Tuning a minibinder against a bacterial putative pre-16S rRNA nuclease

A phenylalanine on a strand of the target, a bacterial putative pre-16S rRNA nuclease, sits at the heart of the site considered here. Around it lies a hydrophobic patch bordered by acidic side chains. A 65-residue minibinder lays its third helix across this patch. All structures and effects on binding described here are computed, with none measured.

Target sequence: MPSPNKNMAQIKQKNQQEENTPGTFLGVDFGKSKIGLAIADEETKIAFSFDTLKNDGEFWKNIKEICKCEGVRMIIVGTPSYDINRDGAEAAGKFAEKMEKETGIGVELEDEMFTTKMAQAGLRERGSKNVSAIDDSAAARIILQSWLDRLG

Starting binder sequence: PPVPLAEIIEFLQAAIEAGLTEAEMMAAWRERYPDDPARLFELLFRRLRRIYNYHRRKAGLAPAN

Co-folded model of the target and the binder:
Amino acid sequence: MPSPNKNMAQIKQKNQQEENTPGTFLGVDFGKSKIGLAIADEETKIAFSFDTLKNDGEFWKNIKEICKCEGVRMIIVGTPSYDINRDGAEAAGKFAEKMEKETGIGVELEDEMFTTKMAQAGLRERGSKNVSAIDDSAAARIILQSWLDRLG
Amino acid sequence: PPVPLAEIIEFLQAAIEAGLTEAEMMAAWRERYPDDPARLFELLFRRLRRIYNYHRRKAGLAPAN
């Protein structure tokens, strides 16, 4: 195995290959039992709910396959504000570190304070009885869309 | 002028629920919005179809058109 510097160069090479084609962004709502996923294309910058996975021993295999198949270039993990929920923020940070190690893809944290307005709007528009009861990935969509909106 | 995003999303959701093919969707879109260049519409359709087919593969089903 190459040194950490050589390993990072290989990871950067793979990511730059993906960056030279239209890329995909993955939004993640980390939870104890379930992990919500959302997806967006770089060209449109519009987030959609993608899937909800169990947070179990199969998660890391499944997430690596999704990232490969979809050409994910960047992963955005939601986090509570450190000042509001320290334990939750620390857990999200550790999850983000493991995600980067497992996938080789850059990971950014998105503070949930930025998503409050969109979460309420998403519930009204989608009808929480009809969609959010079935679609546990709605929070991941909101996280990813908030991050996308702050880029432009 | 470009079509508002909310109208594009509503159109795509309705077309997916109705089971339209890409050709049927593009024809319906051009009839409804004849002056729209359809670039955003096409990209969003392809993304939504990929999501739909991902879930079909998980369920052991053949991909949709």

Each trial makes a mutation in the binder and compares the result with the working design, meaning the best design so far.

The first trial, Tyr54Glu, likely makes the binder far looser than the starting design. The tyrosine on helix 3 rests against the target's Phe50, Asp51 and Ile66 and hydrogen-bonds to Asp51. With glutamate, no reliable binding arrangement emerges. Losing the ring probably uncovers the hydrophobic surface, and the new negative charge may also repel Asp51.

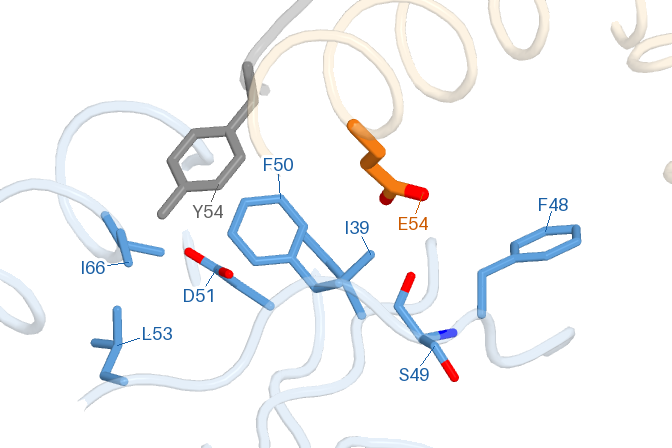
Tyr54Glu is laid onto the earlier design's pose, with the old side chain gray, the new one orange and target residues, including Phe50, Asp51 and Ile66, blue. Dashes in these pictures mark polar contacts in a single prediction; the text counts only contacts that most of the models share.

With Ala62Pro, predicted engagement of the target is about unchanged. Neither residue makes a lasting target contact from this position in the loop after helix 3, which seems able to accommodate a rigid proline. The working design keeps alanine, since only improvements are carried forward.

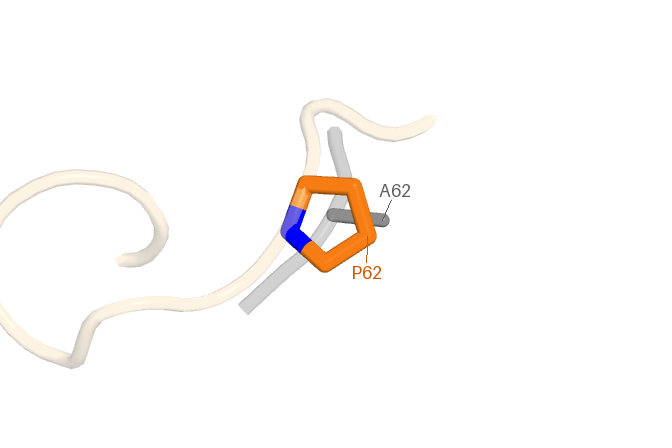
Ala62Pro is shown with no target residue close enough to draw.

The Tyr54Thr mutant should bind much less avidly than the working design. The tyrosine's packing and hydrogen bond give way to a complex that cannot be modelled with confidence. Threonine also has a hydroxyl, but it is probably too short to reach the target's Asp51 or cover Phe50 and Ile66.

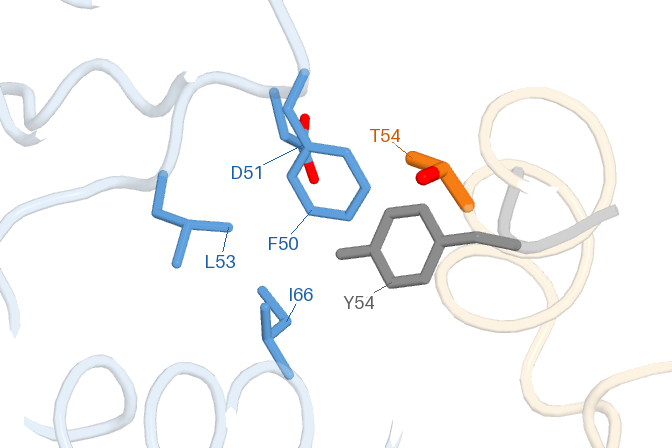
Tyr54Thr is shown with target Phe50, Asp51, Leu53 and Ile66.

For Leu5Met, binding is expected to hold. Leucine on helix 1 leans on Ile46 in a target loop, and methionine does likewise. Either hydrophobic side chain appears adequate, and leucine stays.

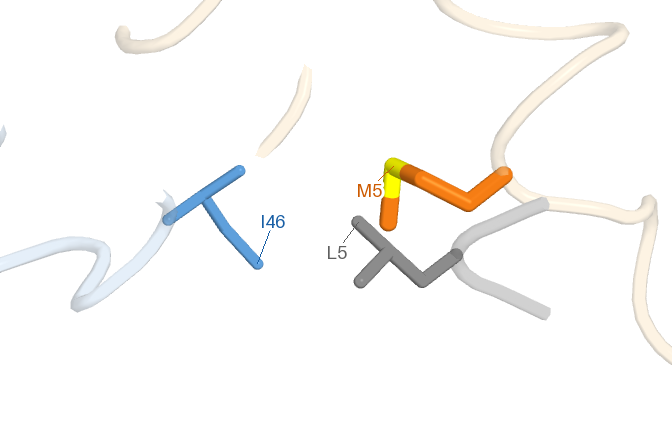
Leu5Met is shown beside target Ile46.

Relative to the working design, Arg47Lys probably binds far worse. The arginine on helix 3 lies against the target's Ile39 and Phe48 while forming salt bridges with Asp41 and Glu70. The lysine variant cannot be placed reliably on the target. Charge alone is apparently insufficient: lysine's small amino group may replace neither the surface nor the reach of arginine's broad, flat tip.

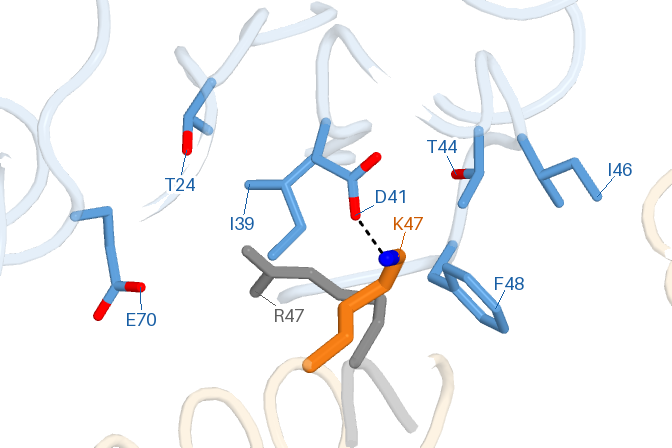
Arg47Lys is shown among target residues including Ile39, Asp41, Phe48 and Glu70.

Leu48Pro likely yields a much looser binder than the working design. Proline touches the target's Phe48, as leucine does, but the binder shifts. Its Leu40 and Leu44 lose contact with target Thr44, and its Leu43 with target Glu43. Proline lacks the backbone hydrogen that helps hold a helix together, so it probably distorts helix 3.

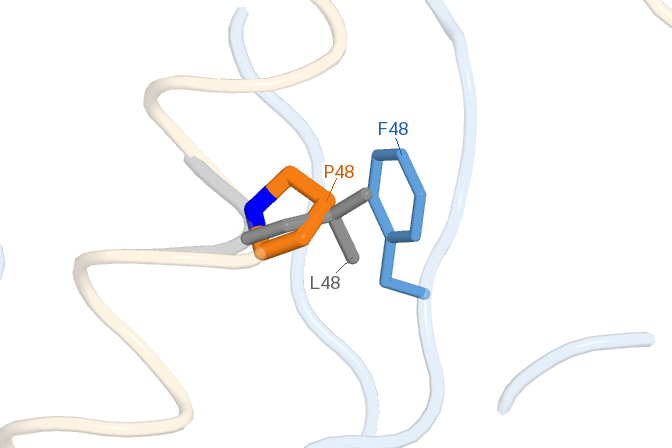
Leu48Pro in the binder is shown beside Phe48 of the target.

With Ala64Tyr, predicted engagement of the target intensifies, and the variant becomes the working design. The position lies in the binder's terminal loop, where neither alanine nor tyrosine touches the target consistently. The contacts do not explain the gain.

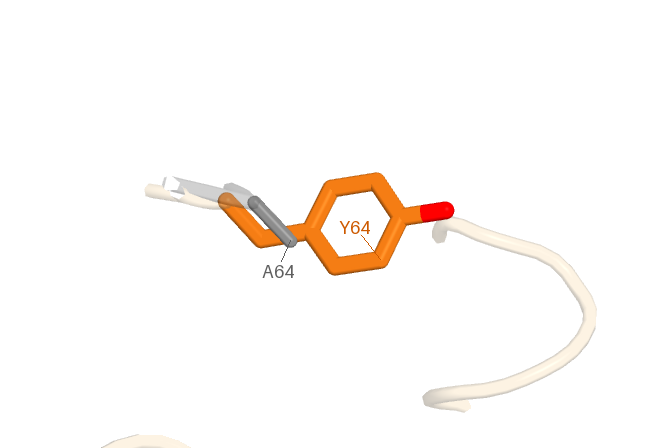
Ala64Tyr is shown with no target residue within drawing range.

The Met25Ala mutant should bind more avidly than the working design, so this mutation is kept alongside Ala64Tyr. Position 25 on helix 2 has no persistent target contact before or after. Alanine favors helices and might help the binder's own fold, but the contacts offer no explanation.

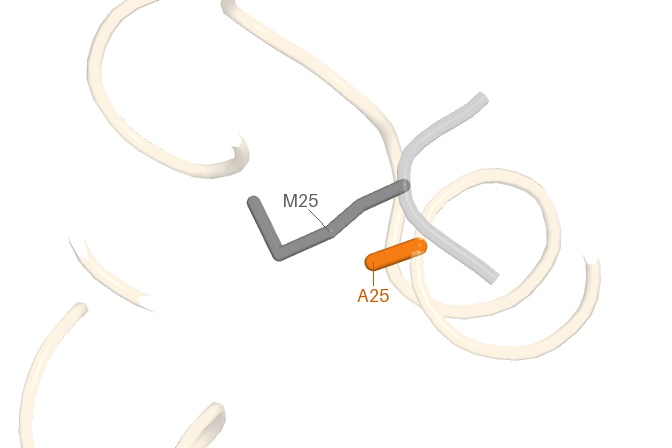
Met25Ala is shown with no target residue near enough to include.

For Leu12Ala, binding is expected to rise, and the working design now carries Leu12Ala + Met25Ala + Ala64Tyr. Neither side chain at this helix 1 position keeps contact with the target. A smaller residue may change how the binder's helices settle together, though that is conjecture.

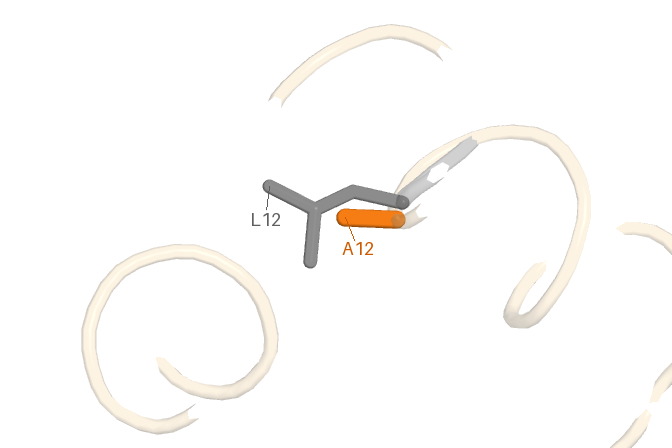
Leu12Ala is shown with no target residue close enough to appear.

Compared with this working design, Arg50Met probably binds about the same and is not kept. The arginine on helix 3 hydrogen-bonds to the backbone of target Cys69 and forms a salt bridge with Glu70. Methionine only grazes Glu70, while the binder's Arg47 gains a hydrogen bond to target Thr24. That bond may compensate, or the original contacts may contribute little.

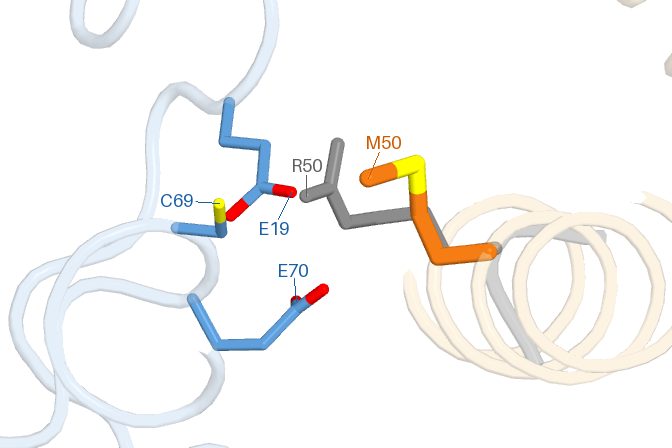
Arg50Met is shown with target Glu19, Cys69 and Glu70.

Tyr54His likely makes the binder far looser than the working design. Histidine preserves the packing against target Phe50 and Asp51, and even the hydrogen bond to Asp51. However, contact with target Ile66 disappears and the binder changes position. A ring and a hydrogen bond seem insufficient without tyrosine's length and hydrophobic surface.

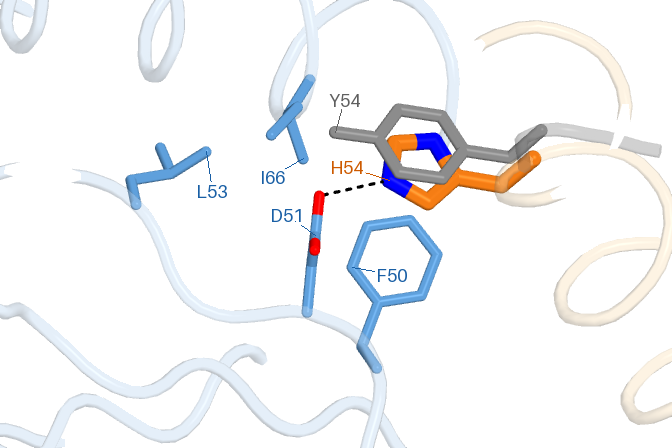
Tyr54His is shown with target Phe50, Asp51, Leu53 and Ile66.

With Arg50Leu, modelled engagement of the target persists at about the same level, and arginine stays. Leucine gives up the bonds to target Cys69 and Glu70, and nothing new appears elsewhere. Together with the methionine result, this suggests those bonds add little, perhaps because water competes well for such polar groups.

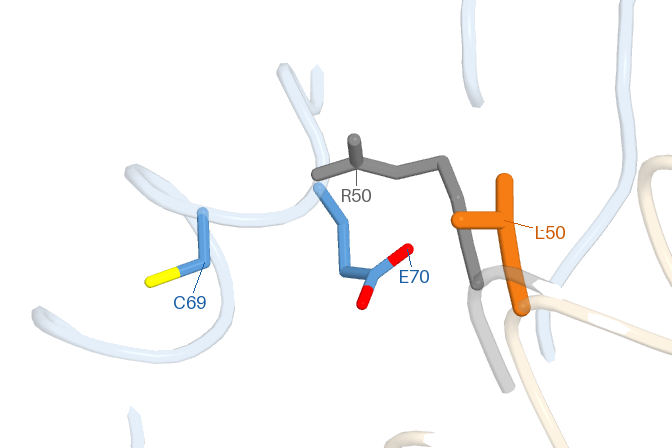
Arg50Leu is shown near target Cys69 and Glu70.

The Tyr54Lys mutant should bind far less avidly than the working design. Lysine could in principle pair with the target's Asp51, yet no dependable complex is predicted. A flexible, charged chain probably cannot reproduce the ring's fit against target Phe50 and Ile66.

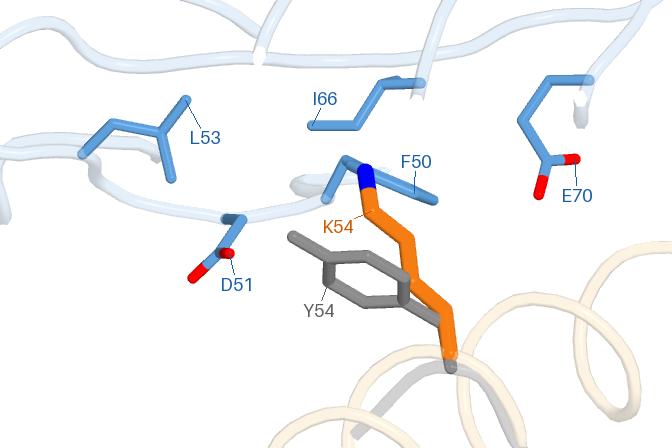
Tyr54Lys is laid onto the earlier design's pose, with target Phe50, Asp51, Leu53, Ile66 and Glu70.

For His55Gln, binding is expected to hold, so histidine remains. Both residues hydrogen-bond from helix 3 to the backbone of target Phe50. Glutamine trades packing against target Asp51 for a hydrogen bond to it, and the binder's Arg50 gains packing against target Glu70. The shared backbone bond may be why the two perform alike.

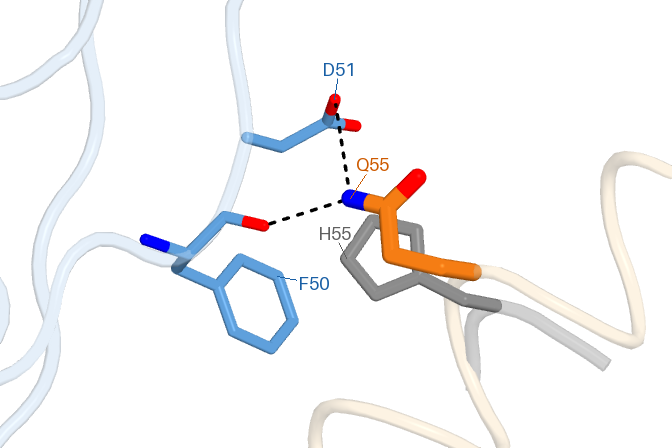
His55Gln is shown beside target Phe50 and Asp51.

Relative to the working design, Arg47Phe probably binds about equally well and is not adopted. The salt bridges to target Asp41 and Glu70 vanish, but the ring keeps contact with Ile39 and Phe48 and also presses against Thr24, Ala40 and Asp41. The binder's Arg50 exchanges its hydrogen bond to the target's Cys69 backbone for bonds to Thr24 and the Glu70 backbone. Broader packing and this rearrangement may offset the lost charge. Phenylalanine and arginine also share a flat group that lysine lacks, which could explain why lysine fares so differently.

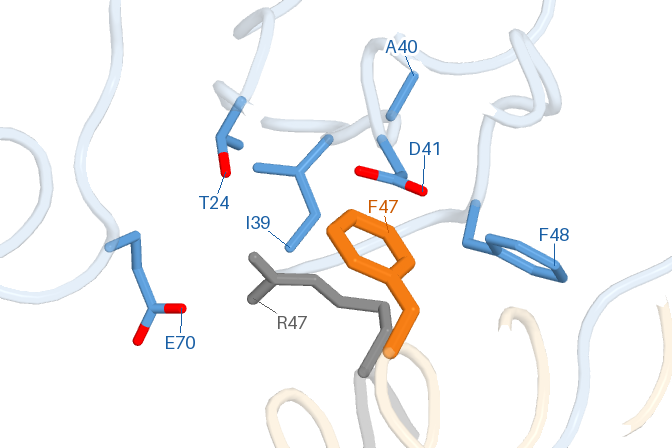
Arg47Phe is shown with target Thr24, Ile39, Ala40, Asp41, Phe48 and Glu70.

Arg39Lys likely leaves the binder neither tighter nor looser, and arginine is retained. Early in helix 3, it forms a salt bridge with Glu43 in a target loop, whereas lysine merely brushes that residue. This peripheral bridge appears to matter little.

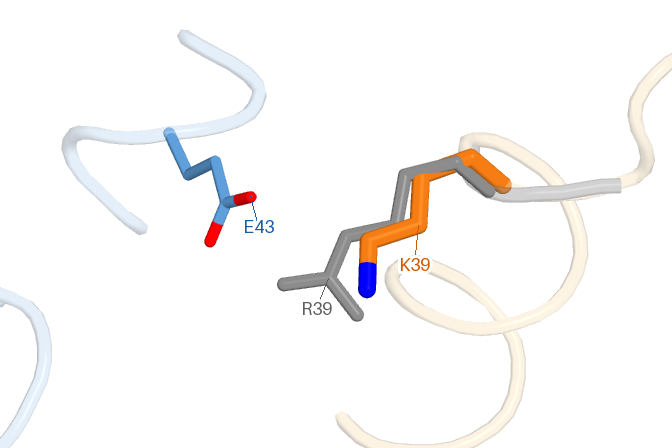
Arg39Lys is shown beside target Glu43.

The Ala18Arg mutant should bind much as the working design does. Neither residue holds a target contact from this spot on helix 1, so the added charge seems to find no partner there. Alanine stays.

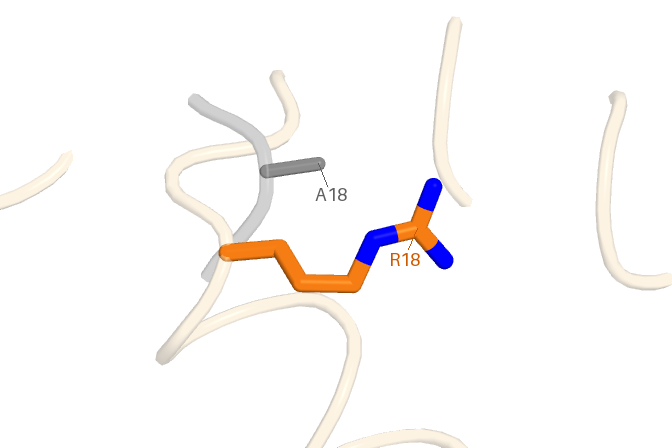
Ala18Arg is shown with no target residue near enough to draw.

The best design overall is Leu12Ala + Met25Ala + Ala64Tyr, which is predicted to bind far better than the start and has a confidently modelled interface. Its contacts largely match the starting ones, although binder Ile9 now rests against target Phe48 and binder Leu44 no longer meets target Ile46.

Final binder sequence: PPVPLAEIIEFAQAAIEAGLTEAEAMAAWRERYPDDPARLFELLFRRLRRIYNYHRRKAGLAPYN

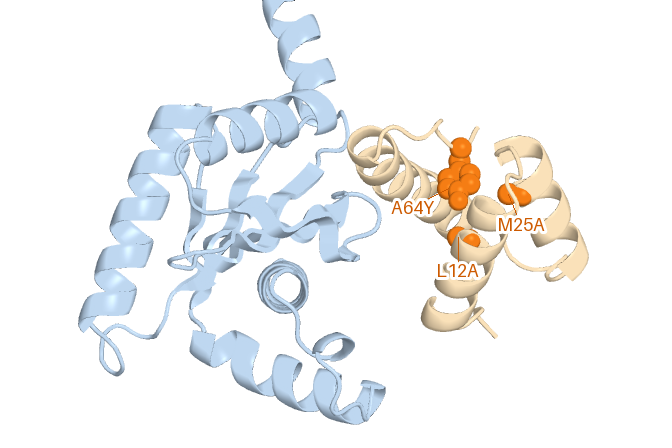
The whole final complex is shown with the target pale blue, the binder pale orange and the side chains that differ from the start as orange spheres.

For this target, the predictions favor an unbroken helix that covers the hydrophobic patch and offers polar partners to its acidic border. The binder's Leu40, Leu43, Leu44, Leu48 and Ile51 form a nonpolar face over target Thr44, Ile39, Phe48 and Phe50, supported by binder Ile9 and by leucine or methionine at position 5. Binder position 54 strongly prefers tyrosine to every alternative tried, apparently because it spans target Phe50 and Ile66 while bonding to Asp51. Binder position 47 does best with a large side chain ending in a flat group, either arginine or phenylalanine, and position 55 accepts histidine or glutamine as a partner for the target's backbone.

At the edges, the salt bridges from binder Arg39 and Arg50 each seem dispensable, while the one from binder Lys58 to target Asp51 is untested. Away from the contact surface, the predictions favor alanine at binder positions 12 and 25 and tyrosine at 64, for reasons the contacts do not reveal. They argue against glutamate, threonine, histidine or lysine at position 54, lysine at 47, and proline at 48 in the middle of the binding helix.